# Reading an antibody interface with dodecin, mutation by mutation

The target is a bacterial dodecin domain-containing protein: MSTVVKVIEINAASKKGLEDAVAGGLKKVSKSVKNIKGAWVNGIKVVTNDDGSIDEWRVDLKVSFLVS

The starting binder is an antibody Fv: VH: QVQLVQSGAEVKKPGSSVKVSCKASGYTFERYGISWVRQAPGQGLEYLGIIKAIFDFINYNEKFKGRVTITADKSTSTAYMELSSLRSEDTAVYYCARFTVIIDKGEPNVAVWGQGTMVTVSS VL: DVVMTQSPLSLPVTLGQPASISCRSSQSLLFSSDNADLYWFQQRPGQSPRRLIYEGSNRDSGVPDRFSGSGSGTDFTLKISRVEAEDVGVYYCMQDDEQPYTFGQGTKLEIK

Modelled complex:
């Protein structure tokens, strides 16, 4: 039996931080798929307020999951 | 423009089935889920189910006890909802909707509802 | 099923005054520290619903800034800072945290 991995690319965000953004994105994917193998953090963006403080972390994730 | 266009109104007899189509345009159809929601006259919104083609995922609201079947045809970018064993209380406007999620980079985060399909069940 | 409870169910408001609609879920809708699987829709008379707010507090493109969403975990609020005649309609909250997706009962906003 061969192992096949599908990959999807998603955006996720958090005002708290990068780890929270990644965790939140993976949680949303987990509602539709089983056997998530991992994710690549393909991109990181920070949205700032006018004074330069950080408003929001945004990430692009490639999420891999296993299909039979 | 992201758009969902539904099939026309239907008048049905009790015990029959209805199949409503929902043609999508302006985006990559299989990458987004299509939900089905109905609204009986003067009533609130009621969820029927969803198809998320990219995940091979379908879920039905158990309230309908297997009377709802949701399918999609990727080649025509069209989703379908079939409701069987129709009753007079199934008279409602049936909507398809795209509930945008953070799934696909580069696509706009928009929500779109179809125009609605009136299904009238009467003898 | 996740139960979504709206209040009030009927909301008569004077033009130009603020309006506030509450939605409570039977479980936490947070999927991150500050984002929730909670949505607000507006349905004007005779029209399809329109999304106003996604993921708790994010306003959709083209939605006037007099609309705002806030809340945490289980308690959410939609506010309209100054009600205009075009805001007449029914407002629904919805959760997509857990299948089946569920809506609140709706809040009918009307001008008194």
């Amino acid at each position: 039996m061969s192992t096949v991995v599908k990959v999807i690319e998603i955006n996720a965000a958090s005002k708290k931080g990068l780890e929270d953004a990644v965790a939140g994105g993976l949680k949303k994917v987990s509602k539709s798929v089983k056997n998530i193998k991992g994710a690549w953090v393909n991109g990181i963006k920070v949205v700032t307020n006018d004074d330069g403080s950080i408003d929001e972390w945004r990430v692009d994730l490639k999420v891999s999951f296993l299909v039979s | 423009q992201v758009q969902l266009v539904q099939s026309g109104a239907e008048v049905k007899k009790p015990g029959s089935s209805v199949k409503v189509s929902c043609k999508a345009s302006g985006y990559t159809f299989e990458r987004y889920g299509i939900s089905w929601v109905r609204q009986a006259p003067g009533q609130g919104l009621e969820y029927l189910g969803i198809i998320k083609a990219i995940f091979d995922f379908i879920n039905y609201n158990e309230k309908f006890k297997g009377r709802v079947t949701i399918t999609a045809d990727k080649s025509t970018s069209t989703a379908y909802m079939e409701l069987s064993s129709l009753r007079s209380e199934d008279t409602a406007v049936y909507y398809c909707a795209r509930f945008t999620v953070i799934i696909d980079k580069g696509e706009p985060n928009v929500a779109v509802w179809g125009q609605g399909t009136m299904v009238t069940v009467s003898s | 099923d996740v139960v979504m409870t709206q209040s009030p169910l009927s909301l008569p408001v004077t033009l130009g005054q603020p309006a506030s609609i509450s939605c409570r879920s039977s479980q936490s809708l947070l999927f991150s520290s500050d984002n929730a699987d909670l949505y607000w829709f507006q349905q004007r008379p005779g029209q399809s619903p329109r999304r106003l707010i996604y993921e708790g507090s994010n306003r959709d493109s083209g939605v006037p800034d007099r609309f705002s969403g806030s809340g945490s975990g289980t308690d959410f609020t939609l506010k309209i800072s100054r009600v205009e005649a075009e805001d007449v309609g029914v407002y629904y909250c919805m959760q997509d945290d857990e299948q089946p997706y569920t809506f609140g009962q709706g809040t009918k906003l009307e001008i008194k």

Every structure and effect on binding here is a computed best guess, and none has been measured. Binder residues carry H: for the heavy chain or L: for the light chain, target residues have no prefix, and numbering is sequential along each chain.

The site spans a helix and neighboring strands. The light chain meets the helix at Asp20, Gly24, Lys27, Lys28 and Lys31, mostly through CDR-L1. In the heavy chain, CDR-H2 covers Ser32 and Val33 at the helix's end, along with the strand residues Ile8 and Phe65, while CDR-H3 reaches Glu9, Ile10 and Asp60.

Each variant is made from, and compared with, the best design so far, which we call the working design.

## H:Ala53→Leu

Claim: this variant and the starting design are predicted to bind about equally. True or false?

Result: False; the variant is predicted to bind better and becomes the working design.

Neither residue makes a steady target contact from this CDR-H2 position, so contacts do not explain the gain. Leucine may help support the loop's shape.

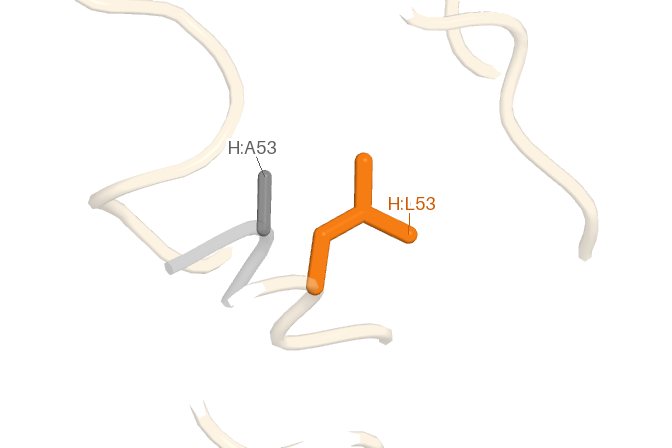
H:Ala53→Leu, with the old side chain gray and the new one orange; target residues, blue in close-ups, are too distant to appear here. The close-ups each come from a single predicted structure, whose polar contacts are dashed; the description keeps to bonds found in a majority of the models.

## L:Tyr39→Trp

Does tryptophan at this CDR-L1 position improve predicted binding?

Result: No, it is a step backward.

The tyrosine hydrogen-bonds to Lys28, whereas tryptophan finds no lasting partner on the target. A larger ring apparently cannot substitute for a well-placed hydroxyl, so tyrosine stays.

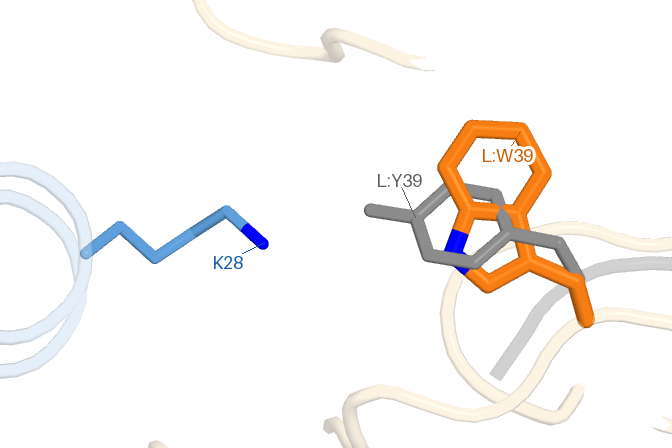
L:Tyr39→Trp, with target Lys28.

## H:Asp56→Ile

Would isoleucine here in CDR-H2 disrupt binding?

Result: Yes, modelled binding suffers, and we keep aspartate.

Both residues rest against Val67, which leaves the loss unexplained. Aspartate forms a salt bridge with Lys6 in the starting design, so its charge may still suit the neighborhood.

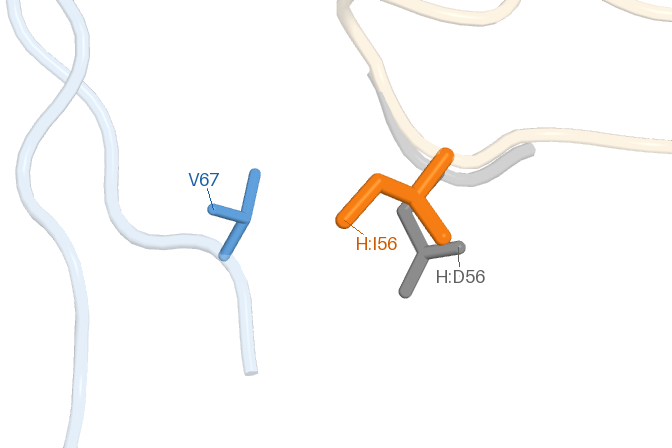
H:Asp56→Ile, with target Val67.

## L:Leu30→Lys

Does this CDR-L1 mutation leave binding intact?

Result: No, it is predicted to impair binding.

The backbone hydrogen bond to Lys27 survives, but farther along the loop L:Asn35 loses its bond to the backbone of Ala13. A positive charge near a lysine-rich helix may unsettle the loop. Leucine remains.

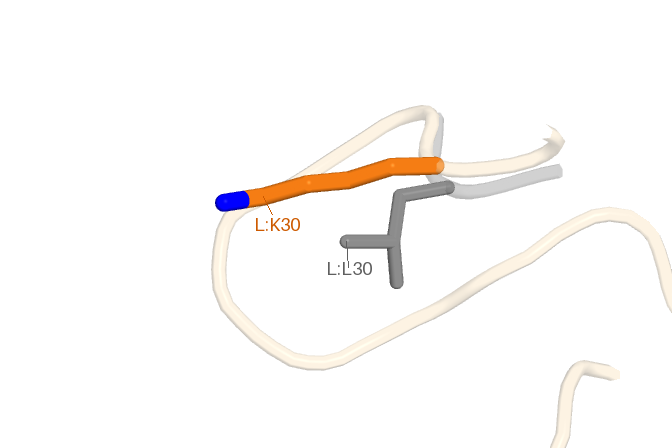
L:Leu30→Lys, with no target residue near enough to draw.

## H:Phe57→Asp

Is this variant a stronger binder than the working design?

Result: No, it is computed to be weaker and is set aside.

In CDR-H2, the phenylalanine ring lies against target Ser32, which aspartate only grazes. Exchanging a broad surface for a small, strongly hydrated group probably gives up useful packing at the helix's end.

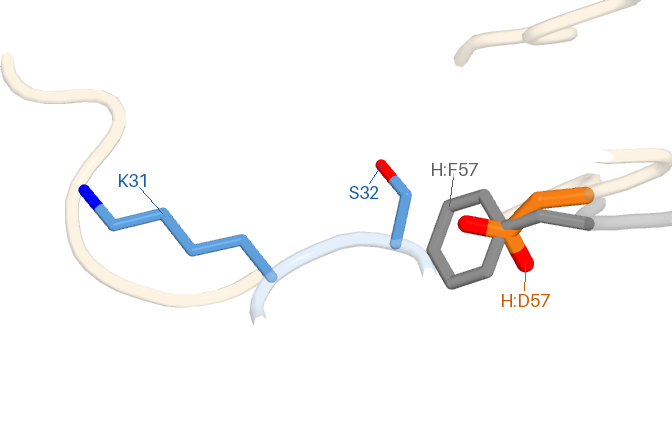
H:Phe57→Asp, with target Lys31 and Ser32.

## L:Leu30→Phe

Claim: this variant and the working design bind about equally. True or false?

Result: True, as predicted, and the working design keeps leucine.

The backbone hydrogen bond to Lys27 gives way to a glancing contact, and H:Phe55 loses its packing against Ile8. These losses do not explain a tie. Given the lysine result, a hydrophobic side chain may matter more here than that hydrogen bond.

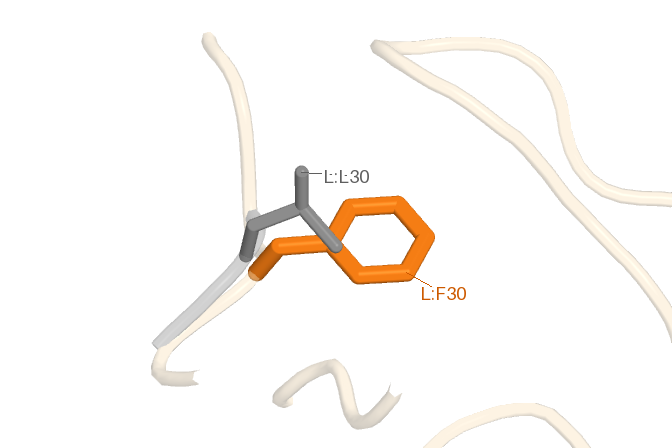
L:Leu30→Phe, with no target residue within drawing range.

## L:Ser32→Gly

Does glycine at this CDR-L1 position represent an improvement?

Result: No, predicted binding falls sharply, and serine stays.

Serine only brushes Asp20 and Gly24, and glycine brushes Asp20 and Lys27. Look at the neighbors, though: L:Asp34 stops packing against Lys15, and L:Asn35 loses its hydrogen bond to Ala13. Glycine allows more backbone conformations, so the likely cost is a loop that holds its shape less well.

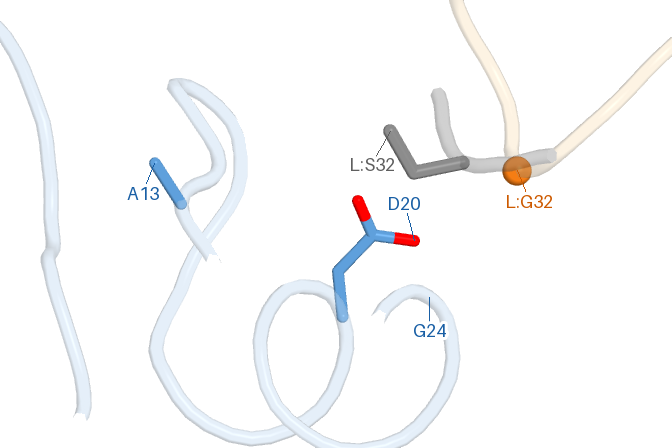
L:Ser32→Gly, with target Ala13, Asp20 and Gly24.

## H:Lys105→Tyr

Would this CDR-H3 mutation disrupt binding?

Result: Yes, binding is expected to weaken, so we retain lysine.

Lysine holds Glu9 through packing, a salt bridge and a backbone-to-backbone hydrogen bond. Tyrosine merely skims Glu9, Ile10 and Asn11. Elsewhere, H:Ile103 gains packing against Ile10 and Val29 and H:Asp104 gains a backbone bond with Asn11, while H:Phe55 loses Val29 and L:Asn35 loses its bond to Ala13. The new contacts apparently cannot repay these losses, notably the charge pair.

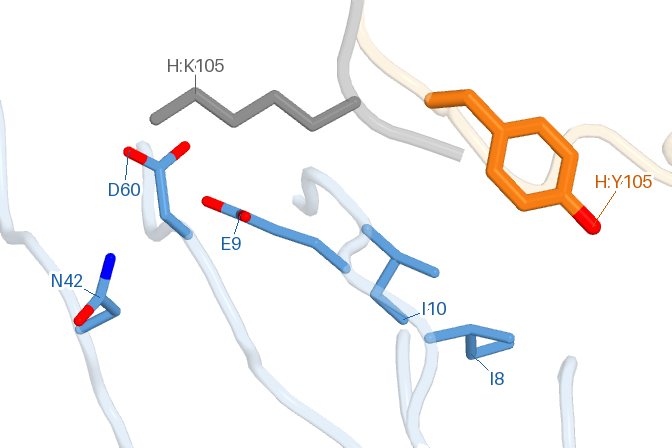
H:Lys105→Tyr, with target Ile8, Glu9, Ile10, Asn42 and Asp60.

## L:Phe31→Tyr and L:Asp97→Gly

Does this pair leave binding intact?

Result: No, it lowers predicted binding, and neither mutation is kept.

Tyrosine covers Gly24, Lys27 and Lys28 just as phenylalanine does. In CDR-L3, glycine gives up the aspartate's salt bridge with Lys31. That is the visible loss, but a double mutation cannot tell us which change is responsible.

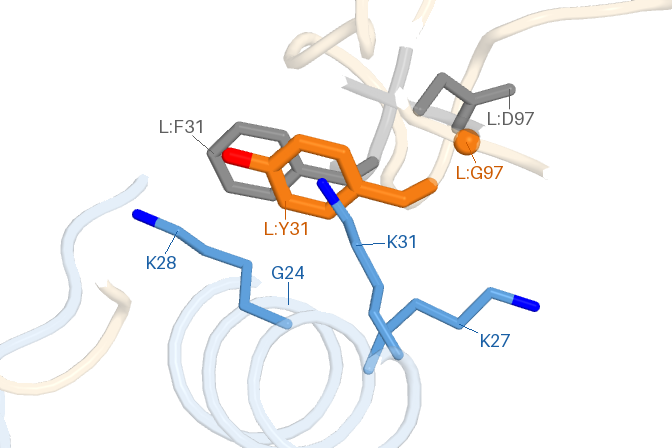
L:Phe31→Tyr and L:Asp97→Gly, with target Gly24, Lys27, Lys28 and Lys31.

## L:Phe31→Tyr

With the tyrosine alone, is the variant stronger than the working design?

Result: No, it is modelled as weaker, and phenylalanine stays.

This time the ring keeps Gly24 and Lys28 but loses its packing against Lys27. The added hydroxyl may be hard to accommodate against the helix. Since tyrosine carries a cost by itself, we cannot pin the previous result on the missing salt bridge.

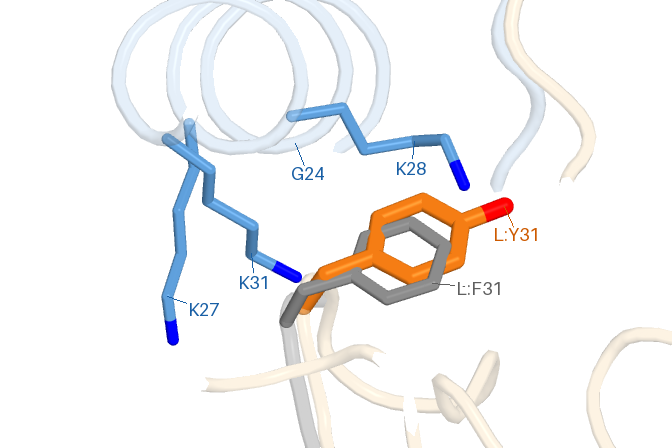
L:Phe31→Tyr, with target Gly24, Lys27, Lys28 and Lys31.

## H:Asp104→Tyr

Claim: this CDR-H3 variant binds about as well as the working design. True or false?

Result: False; predicted binding improves, and the tyrosine is carried forward.

Aspartate makes only faint contact with Glu9, another acid. Tyrosine settles against Ile8 and Ile10, although H:Phe55 loses its packing with Val29. The gain plausibly comes from covering hydrophobic strand residues, perhaps helped by removing a negative charge near Glu9.

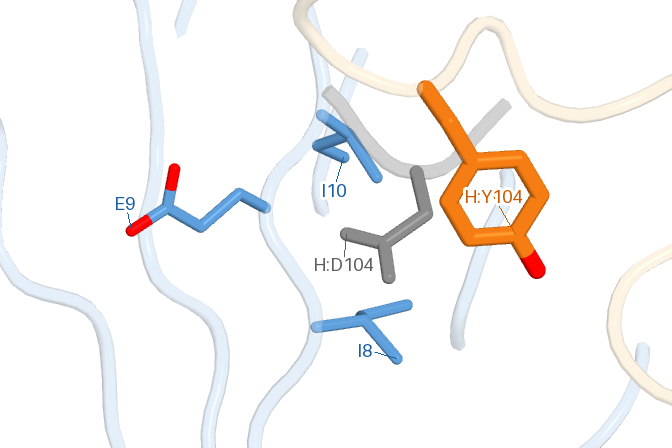
H:Asp104→Tyr, with target Ile8, Glu9 and Ile10.

## H:Val101→Asp and L:Asn35→Lys

Do these mutations together improve binding?

Result: Yes, computed binding improves, and both join the working design.

At H:101, either residue hydrogen-bonds to Lys28 through its backbone, though aspartate may also benefit from the nearby positive charge. At L:35, lysine trades the hydrogen bond to Ala13 for packing against that residue and a salt bridge with Glu56. Both changes suggest better charge matching, but neither is tested alone, so the credit belongs to the pair.

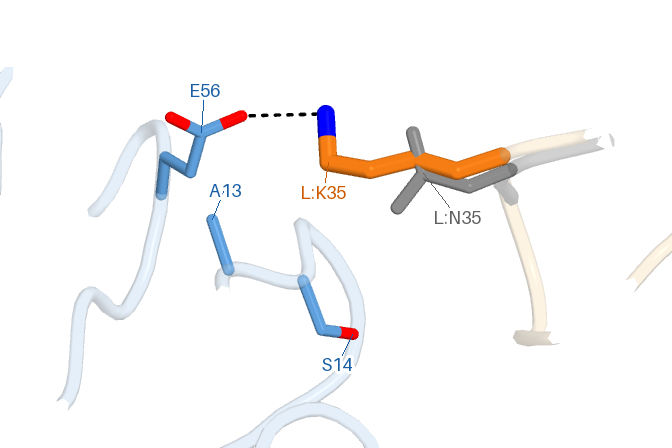
L:Asn35→Lys, with target Ala13, Ser14 and Glu56.

## H:Ile54→Leu

Would moving the branch of this CDR-H2 side chain disrupt binding?

Result: No, predicted binding looks undisturbed.

The backbone hydrogen bond to Lys6 persists, while packing shifts from Ile8 to Lys6. The side chain's exact shape seems to matter little. With no gain, isoleucine stays.

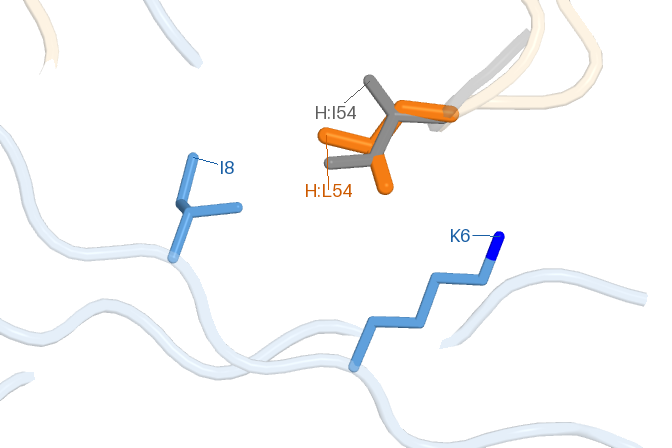
H:Ile54→Leu, with target Lys6 and Ile8.

## H:Ile54→Val

Does valine at the same position leave binding intact?

Result: Yes, modelled binding is essentially unchanged, and the working design stays as it is.

The shorter valine keeps the backbone bond to Lys6 but no longer packs against Ile8. Together with leucine, it suggests that this position's contact with Ile8 is dispensable.

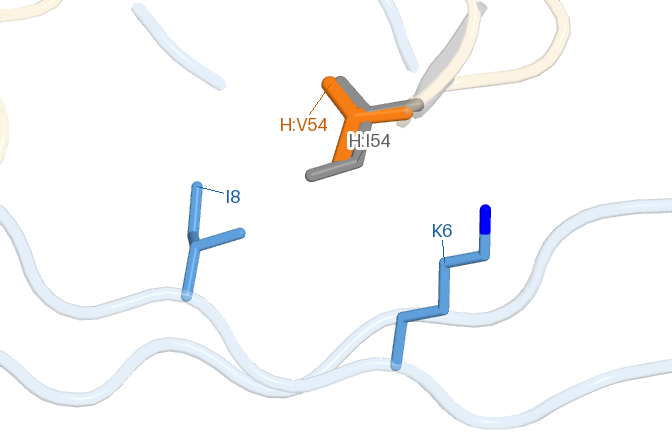
H:Ile54→Val, with target Lys6 and Ile8.

## H:Phe55→Gly and H:Tyr104→Asn

Is this double variant a stronger binder than the working design?

Result: No, it is predicted to be weaker, and both rings are retained.

H:Phe55 nestles among Ile8, Ser32, Val33 and Phe65, whereas glycine scarcely reaches Ser32 and Val33. Asparagine replaces the tyrosine's packing against Ile8 and Ile10 with light touches on Glu9 and Ile10.

H:Lys52 gains contacts with Lys31 and Ser32, and H:Asp101 bonds to Ser32. However, H:Ile54 loses its bond to Lys6, H:Phe57 its packing against Ser32, and L:Glu55 its salt bridge with Lys28. Reduced hydrophobic burial is a likely cause, though we cannot divide the cost between the mutations.

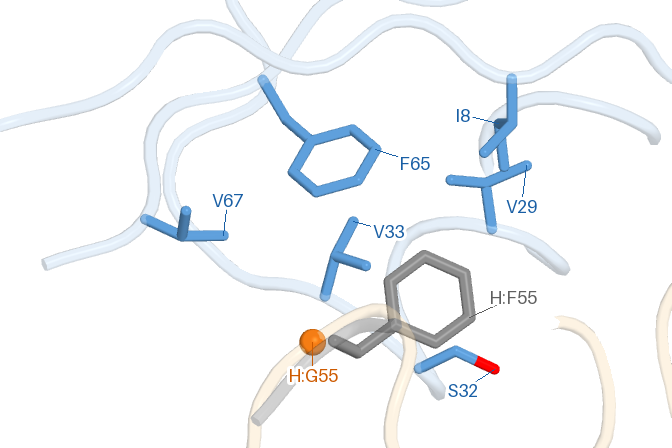
H:Phe55→Gly, with target Ile8, Val29, Ser32, Val33, Phe65 and Val67.

## H:Phe55→Arg and L:Leu30→Gln

Claim: this pair leaves binding about where it is. True or false?

Result: False; the variant is expected to bind worse and is dropped.

Arginine keeps only Val33 among the ring's packing partners and adds a hydrogen bond to the backbone of Lys34. Glutamine preserves the backbone bond to Lys27. H:Lys52 gains contacts with Lys31 and Ser32, and H:Ile54 trades its Lys6 bond for packing against Ser32, while H:Phe57 loses Ser32 and H:Tyr104 loses Ile10. Arginine probably suits this largely nonpolar patch poorly, but glutamine may also contribute.

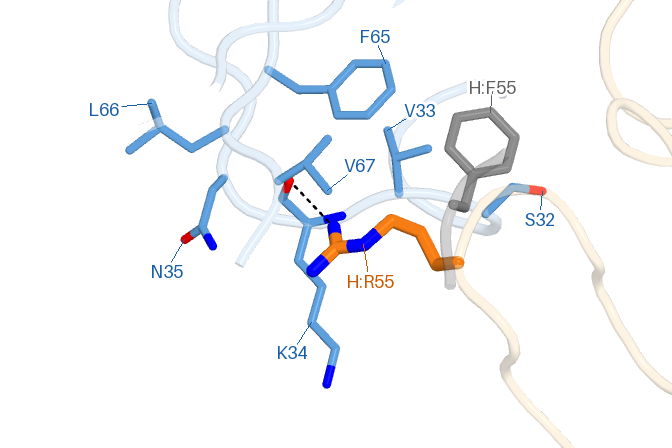
H:Phe55→Arg, with target residues including Ser32, Val33, Lys34 and Phe65.

## H:Ile102→Tyr

Does tyrosine at this CDR-H3 position bring an improvement?

Result: No, predicted binding declines, so isoleucine remains.

Isoleucine fits against both Ile10 on the strand and Val29 on the helix. Tyrosine only grazes Ile10 and Lys28, although H:Phe55 regains Val29. The space between strand and helix seems better suited to a compact aliphatic group than to a long, flat one.

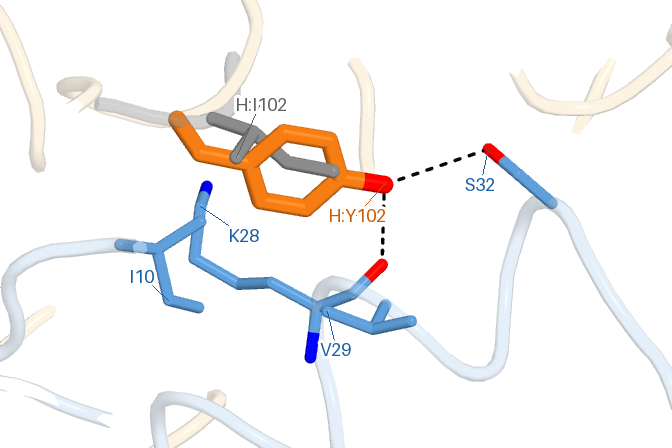
H:Ile102→Tyr, with target Ile10, Lys28, Val29 and Ser32.

## L:Phe31→Trp

Would tryptophan here disrupt binding?

Result: Yes, computed binding weakens, and we keep phenylalanine.

Both rings lie against Gly24, Lys27 and Lys28, so the contacts offer no explanation. Since tyrosine also does worse, the helix surface over Gly24 may prefer a smaller, wholly nonpolar ring.

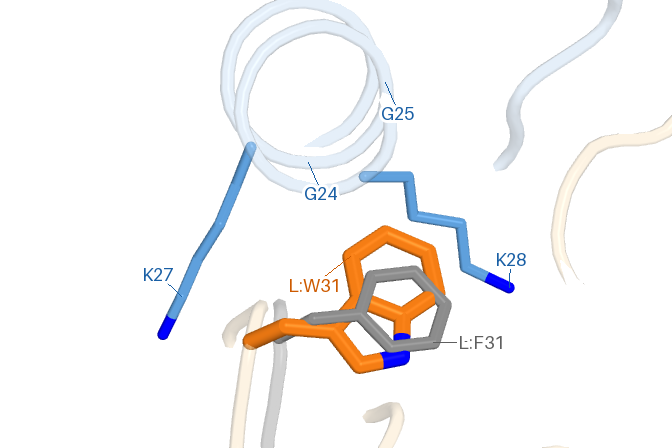
L:Phe31→Trp, with target Gly24, Gly25, Lys27 and Lys28.

## H:Ala53→Leu, H:Val101→Asp, H:Asp104→Tyr and L:Asn35→Lys together

The best design overall carries these four mutations and is predicted to bind far better than the start, with a confidently modelled interface.

Its sequence is: VH: QVQLVQSGAEVKKPGSSVKVSCKASGYTFERYGISWVRQAPGQGLEYLGIIKLIFDFINYNEKFKGRVTITADKSTSTAYMELSSLRSEDTAVYYCARFTDIIYKGEPNVAVWGQGTMVTVSS VL: DVVMTQSPLSLPVTLGQPASISCRSSQSLLFSSDKADLYWFQQRPGQSPRRLIYEGSNRDSGVPDRFSGSGSGTDFTLKISRVEAEDVGVYYCMQDDEQPYTFGQGTKLEIK

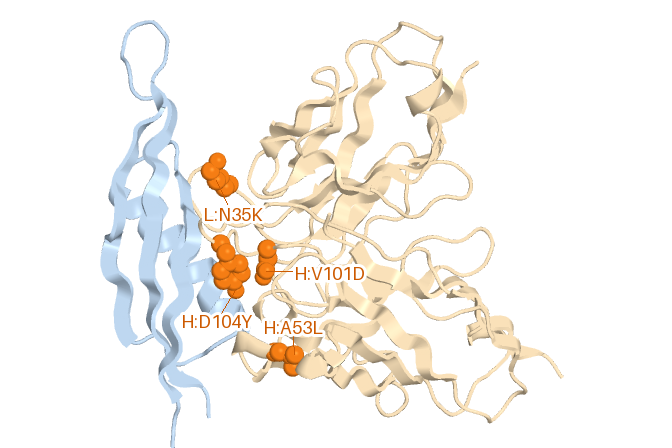
The whole final complex, with the target pale blue, the binder pale orange and the side chains that differ from the start as orange spheres.

So what does this target want from a binder? Where strands meet helix, the predictions favor hydrophobic cover of a particular shape: aromatic rings at H:55, H:57 and H:104, and a compact isoleucine at H:102. H:54 accepts isoleucine, leucine or valine, and leucine is preferred to alanine at H:53 despite making no steady contact.

Along the helix, they favor phenylalanine at L:31, a hydrogen-bonding tyrosine at L:39, a hydrophobic residue at L:30 and serine at L:32, which probably supports the loop. Complementary charges surround this packing. H:Lys105 pairs with Glu9 and Asp60, L:Glu55 with Lys28, and L:Asp37 and L:Asp97 with Lys31. L:Lys35, favored in combination with H:Asp101, reaches Glu56.

The predictions argue most strongly against glycine at L:32. They also disfavor larger rings at L:31 or L:39, tyrosine at H:102 or H:105, lysine at L:30, isoleucine at H:56, and replacing the heavy chain's packing rings with small or charged residues.